Side-chain replacements in a minibinder against a Fido domain-containing protein

The target, a Fido domain-containing protein from Campylobacterales (possibly one domain of it): MRYLSLQEVQIMHDDMLDEIGGLKGANPKQIALLDSALTQIQNDDYYPNFIDKLTHLMFACVKFHPSLECNKRTALLIGDAFIMLNHKATPKDFYQRLEDVIVSVASDELSKDELAQILSAMLKGI

The starting binder, 67 residues long: MSERELKRRLKLLSYLAKIMVAQETNAVQKAIEEGTSPSDAARELARRLRDIEEELIRALEKIMSQL

The two are predicted to dock like this:
């Protein structure tokens, strides 16, 4: 299992999301929450399988930034990166299929467990 | 797959290649600090870089299968 560091996420985000400028606008507390999530998923006692790790990482990304549009793009990019980094096939329409799901997570209309079920279903089809 | 989506996927793949090389290089540097000989460390890094090449080719093949 390969993991992403905060520094790797920040550099990747800045390079790939040039329309909105990386993690621009995030305060130190929100950056620390992202760092905490990137560290927490490395603990197999709490996050024993890939879906548990992916779900927590994407859920944390959705909740930490003041801009919903930035949070959505960050969560999708980090999820795609984490899937590819661990030799899994990112579904063809990953970004399109999850856009509304991420909005629902942000508005508390979708739970973390429901996000995990959706992600598990998408990756099983691969 | 649209041209814009393909470009994004290839840019992401390129970025992940940089991350994987940096992670393996840092692990080997730490091994030297902990007593591994420079010669053994260089051989280990060469082996890990070959593994990364294979990983990247497989990732590219998965992207191509979605075209």
């Amino acid at each position: 299992m390969r993991y992403l560091s905060l520094q790797e996420v920040q550099i990747m985000h800045d390079d790939m999301l040039d329309e909105i400028g990386g993690l621009k606008g995030a305060n130190p507390k929100q950056i620390a929450l992202l760092d905490s999530a990137l560290t927490q998923i490395q603990n197999d006692d709490y996050y024993p399988n890939f879906i548990d790790k992916l779900t927590h990482l994407m859920f944390a990304c959705v909740k930490f930034h003041p801009s919903l549009e930035c949070n959505k793009r960050t969560a999708l990019l980090i999820g795609d990166a984490f899937i590819m980094l661990n030799h899994k096939a990112t579904p063809k329409d990953f970004y399109q299929r999850l856009e509304d799901v991420i909005v629902s997570v942000a508005s508390d209309e979708l739970s973390k467990d429901e996000l995990a079920q959706i992600l598990s279903a998408m990756l099983k089809g691969i | 797959m649209s041209e814009r989506e393909l470009k994004r996927r290839l840019k992401l793949l390129s970025y992940l290649a940089k991350i994987m090389v940096a992670q393996e290089t840092n692990a080997v540097q730490k091994a030297i600090e902990e007593g591994t000989s420079p010669s053994d460390a260089a051989r280990e890094l060469a082996r890990r870089l070959r593994d990364i090449e294979e990983e990247l080719i497989r990732a590219l093949e998965k992207i191509m299968s979605q075209l």

The binder's first helix lies across a helical face of the target, where nonpolar M12, M16, A81, M84, L85 and Y95 mingle with acidic E8, D15 and D80. Its second helix follows the target loop from H87 to K92, and both helices reach target R2. All structures and changes in binding described here are computed, not measured. Each step modifies the working design, the best sequence up to that point.

1. Does L16F make the binder stick better to the target? No, predicted binding is far worse. Binder L16, on the first helix, rests against target A81, M84 and L85. With phenylalanine, the binder cannot be placed reliably, so there are no new contacts to inspect. The rigid ring may be too bulky for this patch. L16 stays.

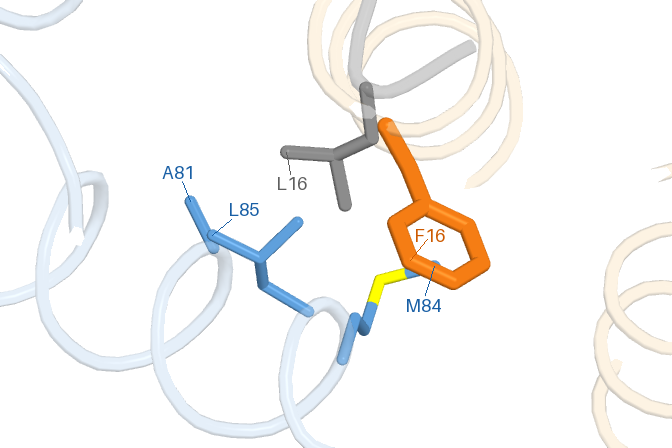
L16F beside target A81, M84 and L85, with the old side chain gray, the new one orange and target residues blue. Only one of the repeated predictions is pictured each time, with dashes for its possible hydrogen bonds; the text goes by what most predictions agree on, which may be fewer bonds.

2. What consequence does E55S have for binding? Essentially none is predicted. On the second helix, binder E55 forms a salt bridge with target R2 and a hydrogen bond with target H87, while serine makes no lasting contact. Those interactions apparently bring little net gain, perhaps because water competes for the same groups. The working design keeps E55.

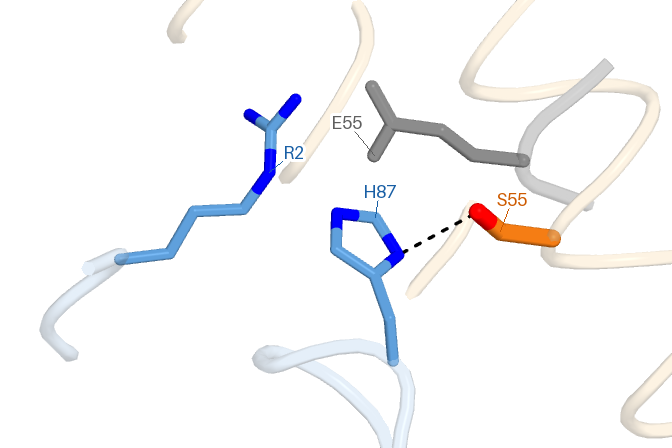
E55S with target R2 and H87.

3. Would ordering L12A give a better binder? Yes, the prediction is a far better one. Leucine, midway along the first helix, touches target M16, D80, A81 and M84, whereas alanine touches only D80. Binder K11 and L16 also lose contacts, but binder R4 gains a salt bridge with target E99, and binder E5 reaches target D93 and the F94 backbone. The smaller side chain probably lets the start of the helix settle against the target. L12A enters the working design.

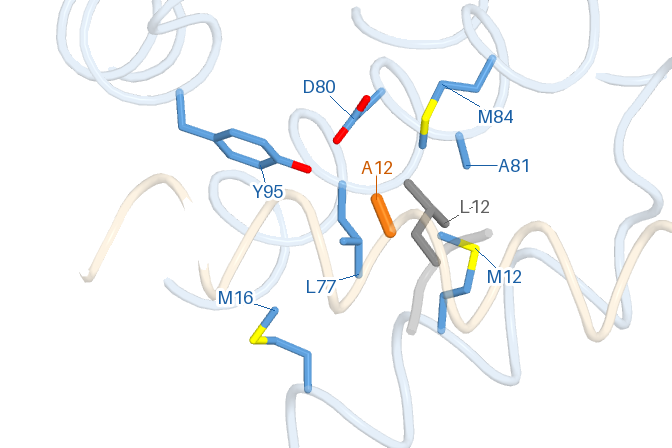
L12A among target M16, D80, A81 and M84.

4. Does E5H tighten the binder's hold? No, it makes modelled binding far worse. Despite lying near acidic target D93, binder E5 hydrogen-bonds to the backbone of target F94, Y95 and Q96. Histidine still touches the last two but loses those bonds. A carboxylate plausibly suits this spot because the start of a target helix offers unpaired backbone NH groups. E5 stays.

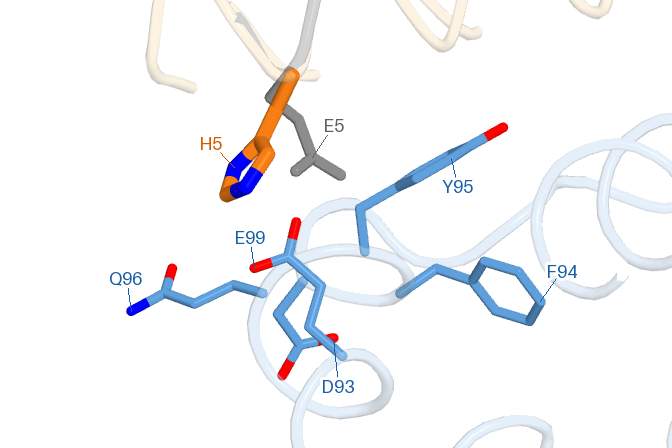
E5H with target D93, F94, Y95 and Q96.

5. What does E5R do to binding? Predicted binding becomes much weaker. Arginine might seem a natural partner for target D93, yet it only grazes target Q96. The backbone bonds disappear, as do the binder's salt bridges to target E99 and R2. Together with histidine, this suggests that accepting backbone hydrogen bonds matters more here than complementing the nearby charge. E5 is retained.

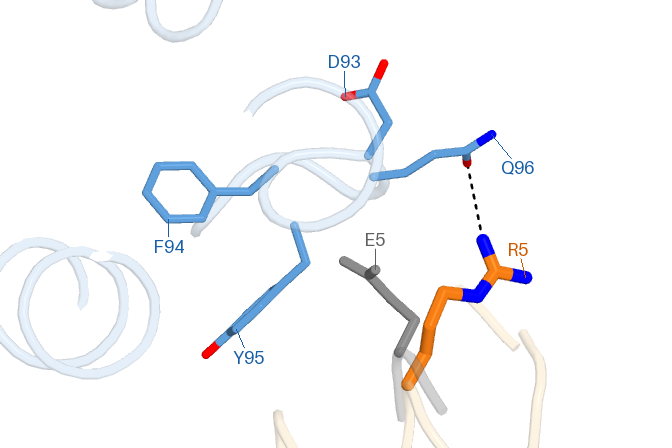
E5R beside the target stretch from D93 to Q96.

6. Would R9H be a better binder to order? No, it is expected to be far worse. Binder R9, on the first helix, lies against target Y95, forms a salt bridge with target D80 and hydrogen-bonds to target T90. Histidine keeps these neighbours and a hydrogen bond to D80, but loses the bridge and the bond to T90. Arginine's reach and positive charge likely matter, and it stays.

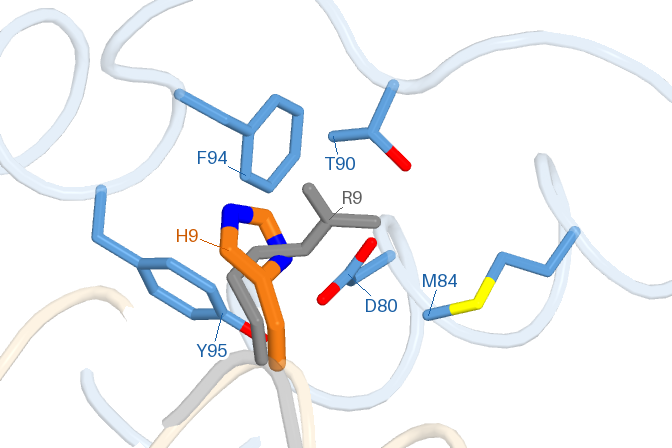
R9H with target D80, T90 and Y95.

7. Does E55R help the binder stick? Yes, it improves predicted binding. Arginine gives up glutamate's salt bridge with target R2 and hydrogen bond to target H87, but still leans on that histidine and now bonds to the backbone of target M84 and L85. Binder I19 also reaches target L85. The long side chain may benefit from donating hydrogen bonds to free carbonyls at the end of a target helix. E55R is carried forward.

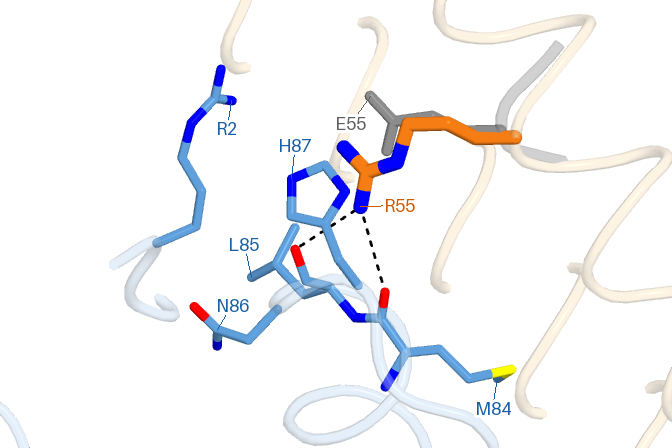
E55R with target R2, M84, L85 and H87.

8. How does A59Q affect binding? Computed binding is about the same. Alanine on the second helix only brushes target M84, while glutamine rests against it and hydrogen-bonds to the target K88 backbone. The added contacts bring no evident gain, possibly because immobilizing a flexible side chain has a cost. The working design keeps A59.

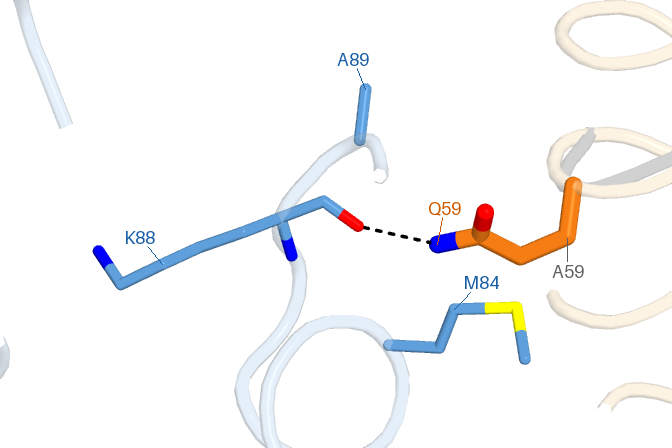
A59Q near target M84, K88 and A89.

9. Would ordering R8M yield a better binder? No, the prediction is an equivalent one. Binder R8, on the first helix, lies against target Y95. Methionine keeps that contact and adds target L77, while binder K11 meets target M16. The position seems to use a long side chain for packing, with little need for charge. The replacement is not adopted in this step.

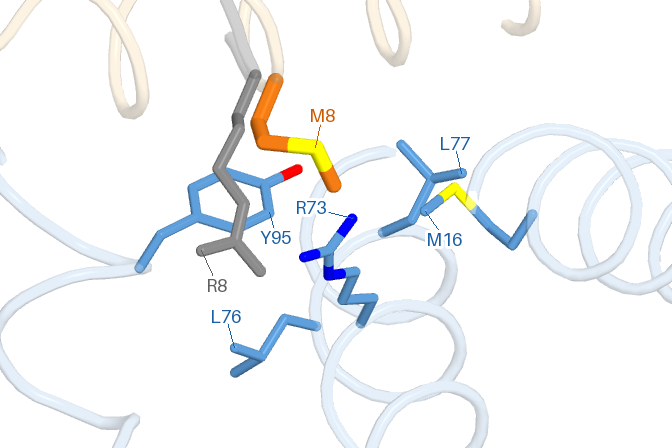
R8M with target M16, L77 and Y95.

10. Does I19N make the binder hold on better? No, predicted binding is much worse. Binder I19, late in the first helix, contacts target L4, E8 and L85. Asparagine keeps the first two and hydrogen-bonds to target S5, but loses L85. Binder R55 also loses its bond to the target M84 backbone. The new hydrogen bond probably cannot repay placing a polar amide beside leucines. I19 stays.

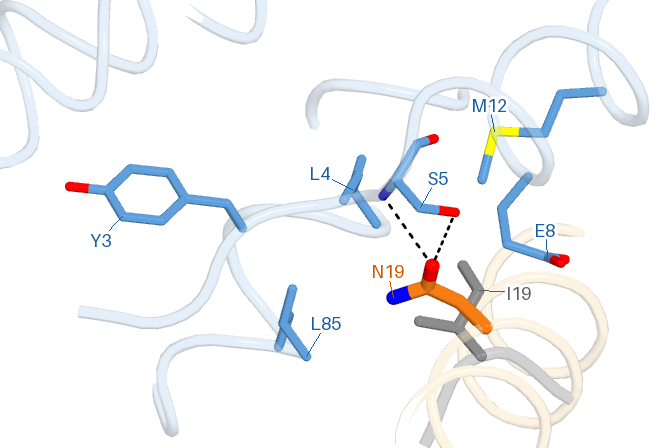
I19N among target L4, S5, E8 and L85.

11. What follows for binding from L16V? Little changes in the prediction. Leucine in the working design touches target M84 and L85, and valine touches both plus target A81. Binder L13 and M20 gain contacts, while binder R55 loses a backbone bond. Compared with phenylalanine in step 1, this suggests the patch accepts a smaller aliphatic group more readily than a ring. The working design is unchanged.

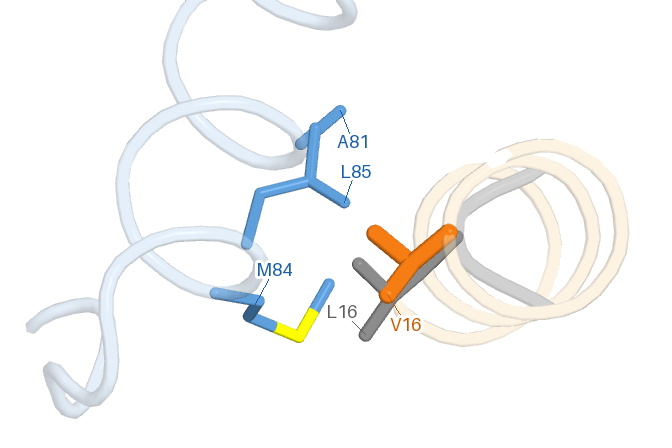
L16V against target A81, M84 and L85.

12. Would a design with K62N be a better binder? No, it is modelled as equivalent. Both lysine and asparagine, late in the second helix, touch target A89, and asparagine adds a hydrogen bond to the target T90 backbone. That bond may merely replace one with water. K62 stays.

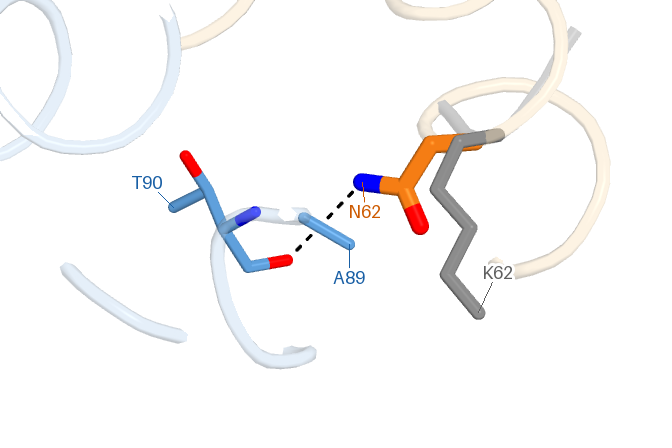
K62N beside target A89 and T90.

13. Does A12M/L13P/I19E/Q66F improve the binder's grip? No, predicted binding is far worse, and no dependable arrangement of the complex emerges. Methionine restores bulk where alanine meets target D80, proline can disrupt the first helix, and glutamate brings like charge toward target E8. Phenylalanine cannot reproduce a glutamine side-chain bond to the target T90 backbone. Any of these could contribute, and none is kept.

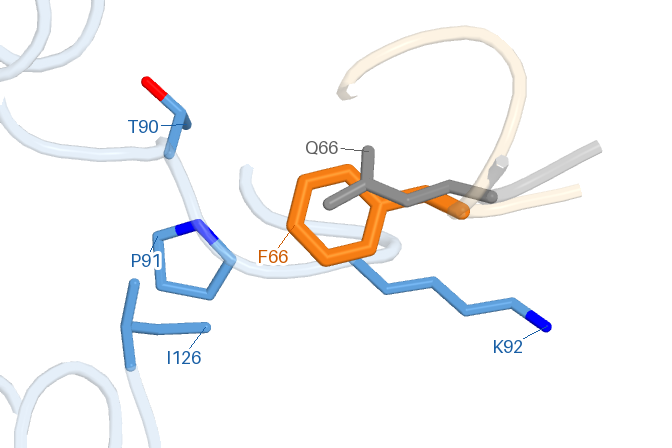
Q66F near target T90, P91 and K92, with the variant overlaid on the earlier design's pose.

14. What effect does E24D have on binding? Predicted binding stays roughly where it is. At the end of the first helix, either acid forms a salt bridge with target R2, so the shorter reach appears sufficient. E24 remains.

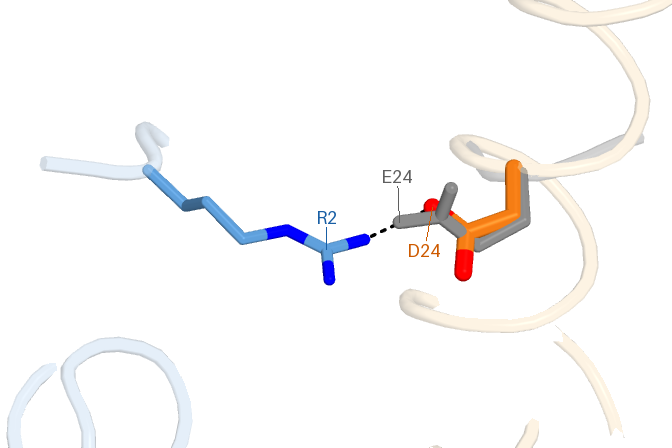
E24D with target R2.

15. Would ordering R8V/Y15W/E24R/R55W give a stronger binder? No, a far weaker one is predicted, with no trustworthy placement on the target. Binder Y15 lies against target M12 and L77 and hydrogen-bonds to target D15, a fit tryptophan may upset. E24R puts a positive charge opposite target R2, R55W likely sacrifices backbone bonds, and valine may fall short of target Y95. These effects cannot be separated, and the set is dropped.

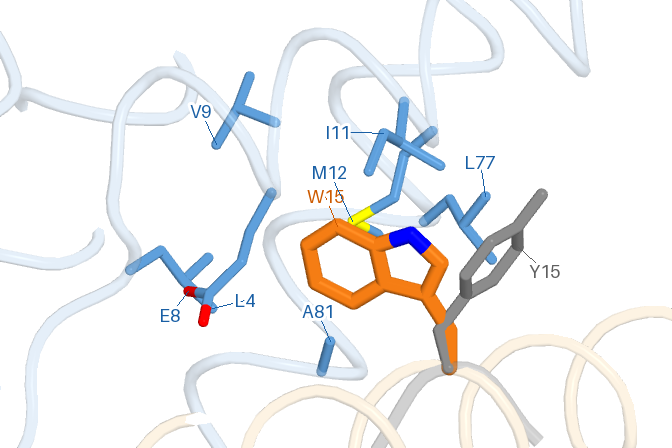
Y15W near target I11, M12 and L77, with the variant overlaid on the earlier design's pose.

16. Does M1R/R9K/Y15S/Q23Y make the binder stick better? No, computed binding is far worse, and the binder's position is uncertain. Binder M1 only skims target D93, but the others are more engaged. Lysine may not match arginine's fit at target D80, serine removes the ring lying on target M12, and tyrosine may break glutamine's bonds to target E8 and the Y3 backbone. No single cause is isolated, and the working design stands.

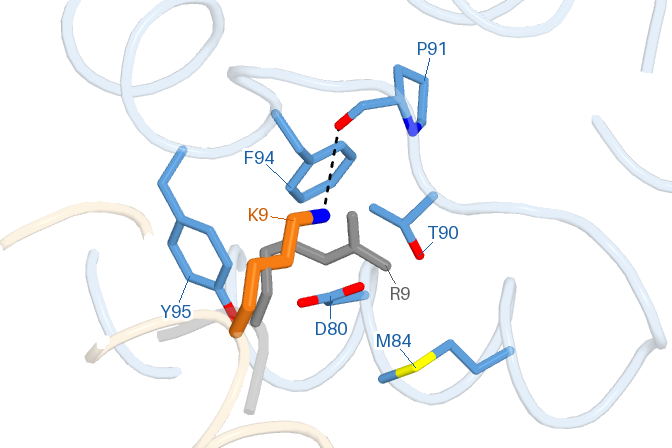
R9K with target D80, T90 and Y95.

17. What consequence does R8M/L16V/R55E/A59Q have for binding? Predicted binding becomes stronger. Binder M8 extends its position's contact from target Y95 to M16 and L77, and binder V16 adds target A81. Binder Q59 rests on target M84 and bonds to the K88 backbone, while binder E55 trades arginine's backbone bonds for a bond to target H87. R8M, L16V and A59Q are each neutral alone, and R55E reverses an earlier gain, so the benefit seems to depend on the combination. All four are kept.

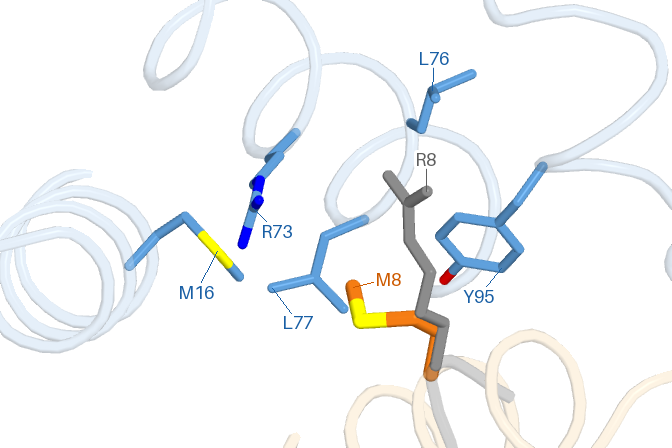
R8M in the combined variant, with target M16, L77 and Y95.

The design from step 17 is the best overall and is predicted to bind far better than the start, from which it differs by R8M/L12A/L16V/A59Q.

Its sequence: MSERELKMRLKALSYVAKIMVAQETNAVQKAIEEGTSPSDAARELARRLRDIEEELIRQLEKIMSQL

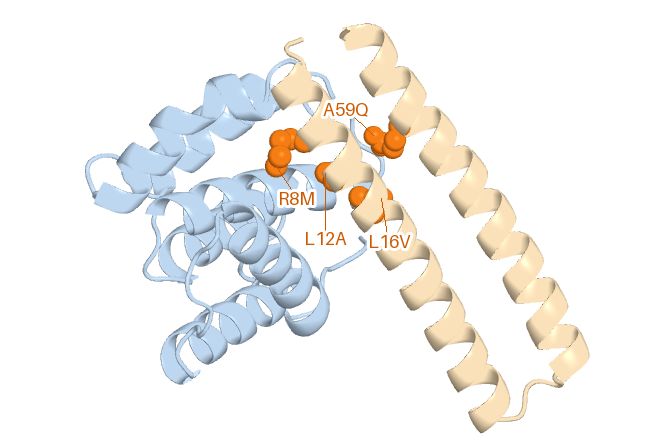
The whole final complex, with the target pale blue, the binder pale orange and the side chains that differ from the start as orange spheres.

The predictions favor a binder whose first helix carries most of the interface. They favor glutamate at position 5 for the target backbone from F94 to Q96, arginine at 9 for target D80, and a small residue, alanine, at 12. Binder positions 16 and 19 suit aliphatic side chains against the patch around target L85. The favored design also retains Y15, Q23 and an acid at 24, though no step isolates the need for them.

Binder positions 8, 55, 59 and 62 are more tolerant, and the best predicted combination has M8, E55 and Q59 alongside V16. The changes to avoid are bulk at 12, phenylalanine at 16, a polar residue at 19, histidine or arginine at 5, and histidine at 9. An extra contact or hydrogen bond does not by itself bring stronger predicted binding to this target.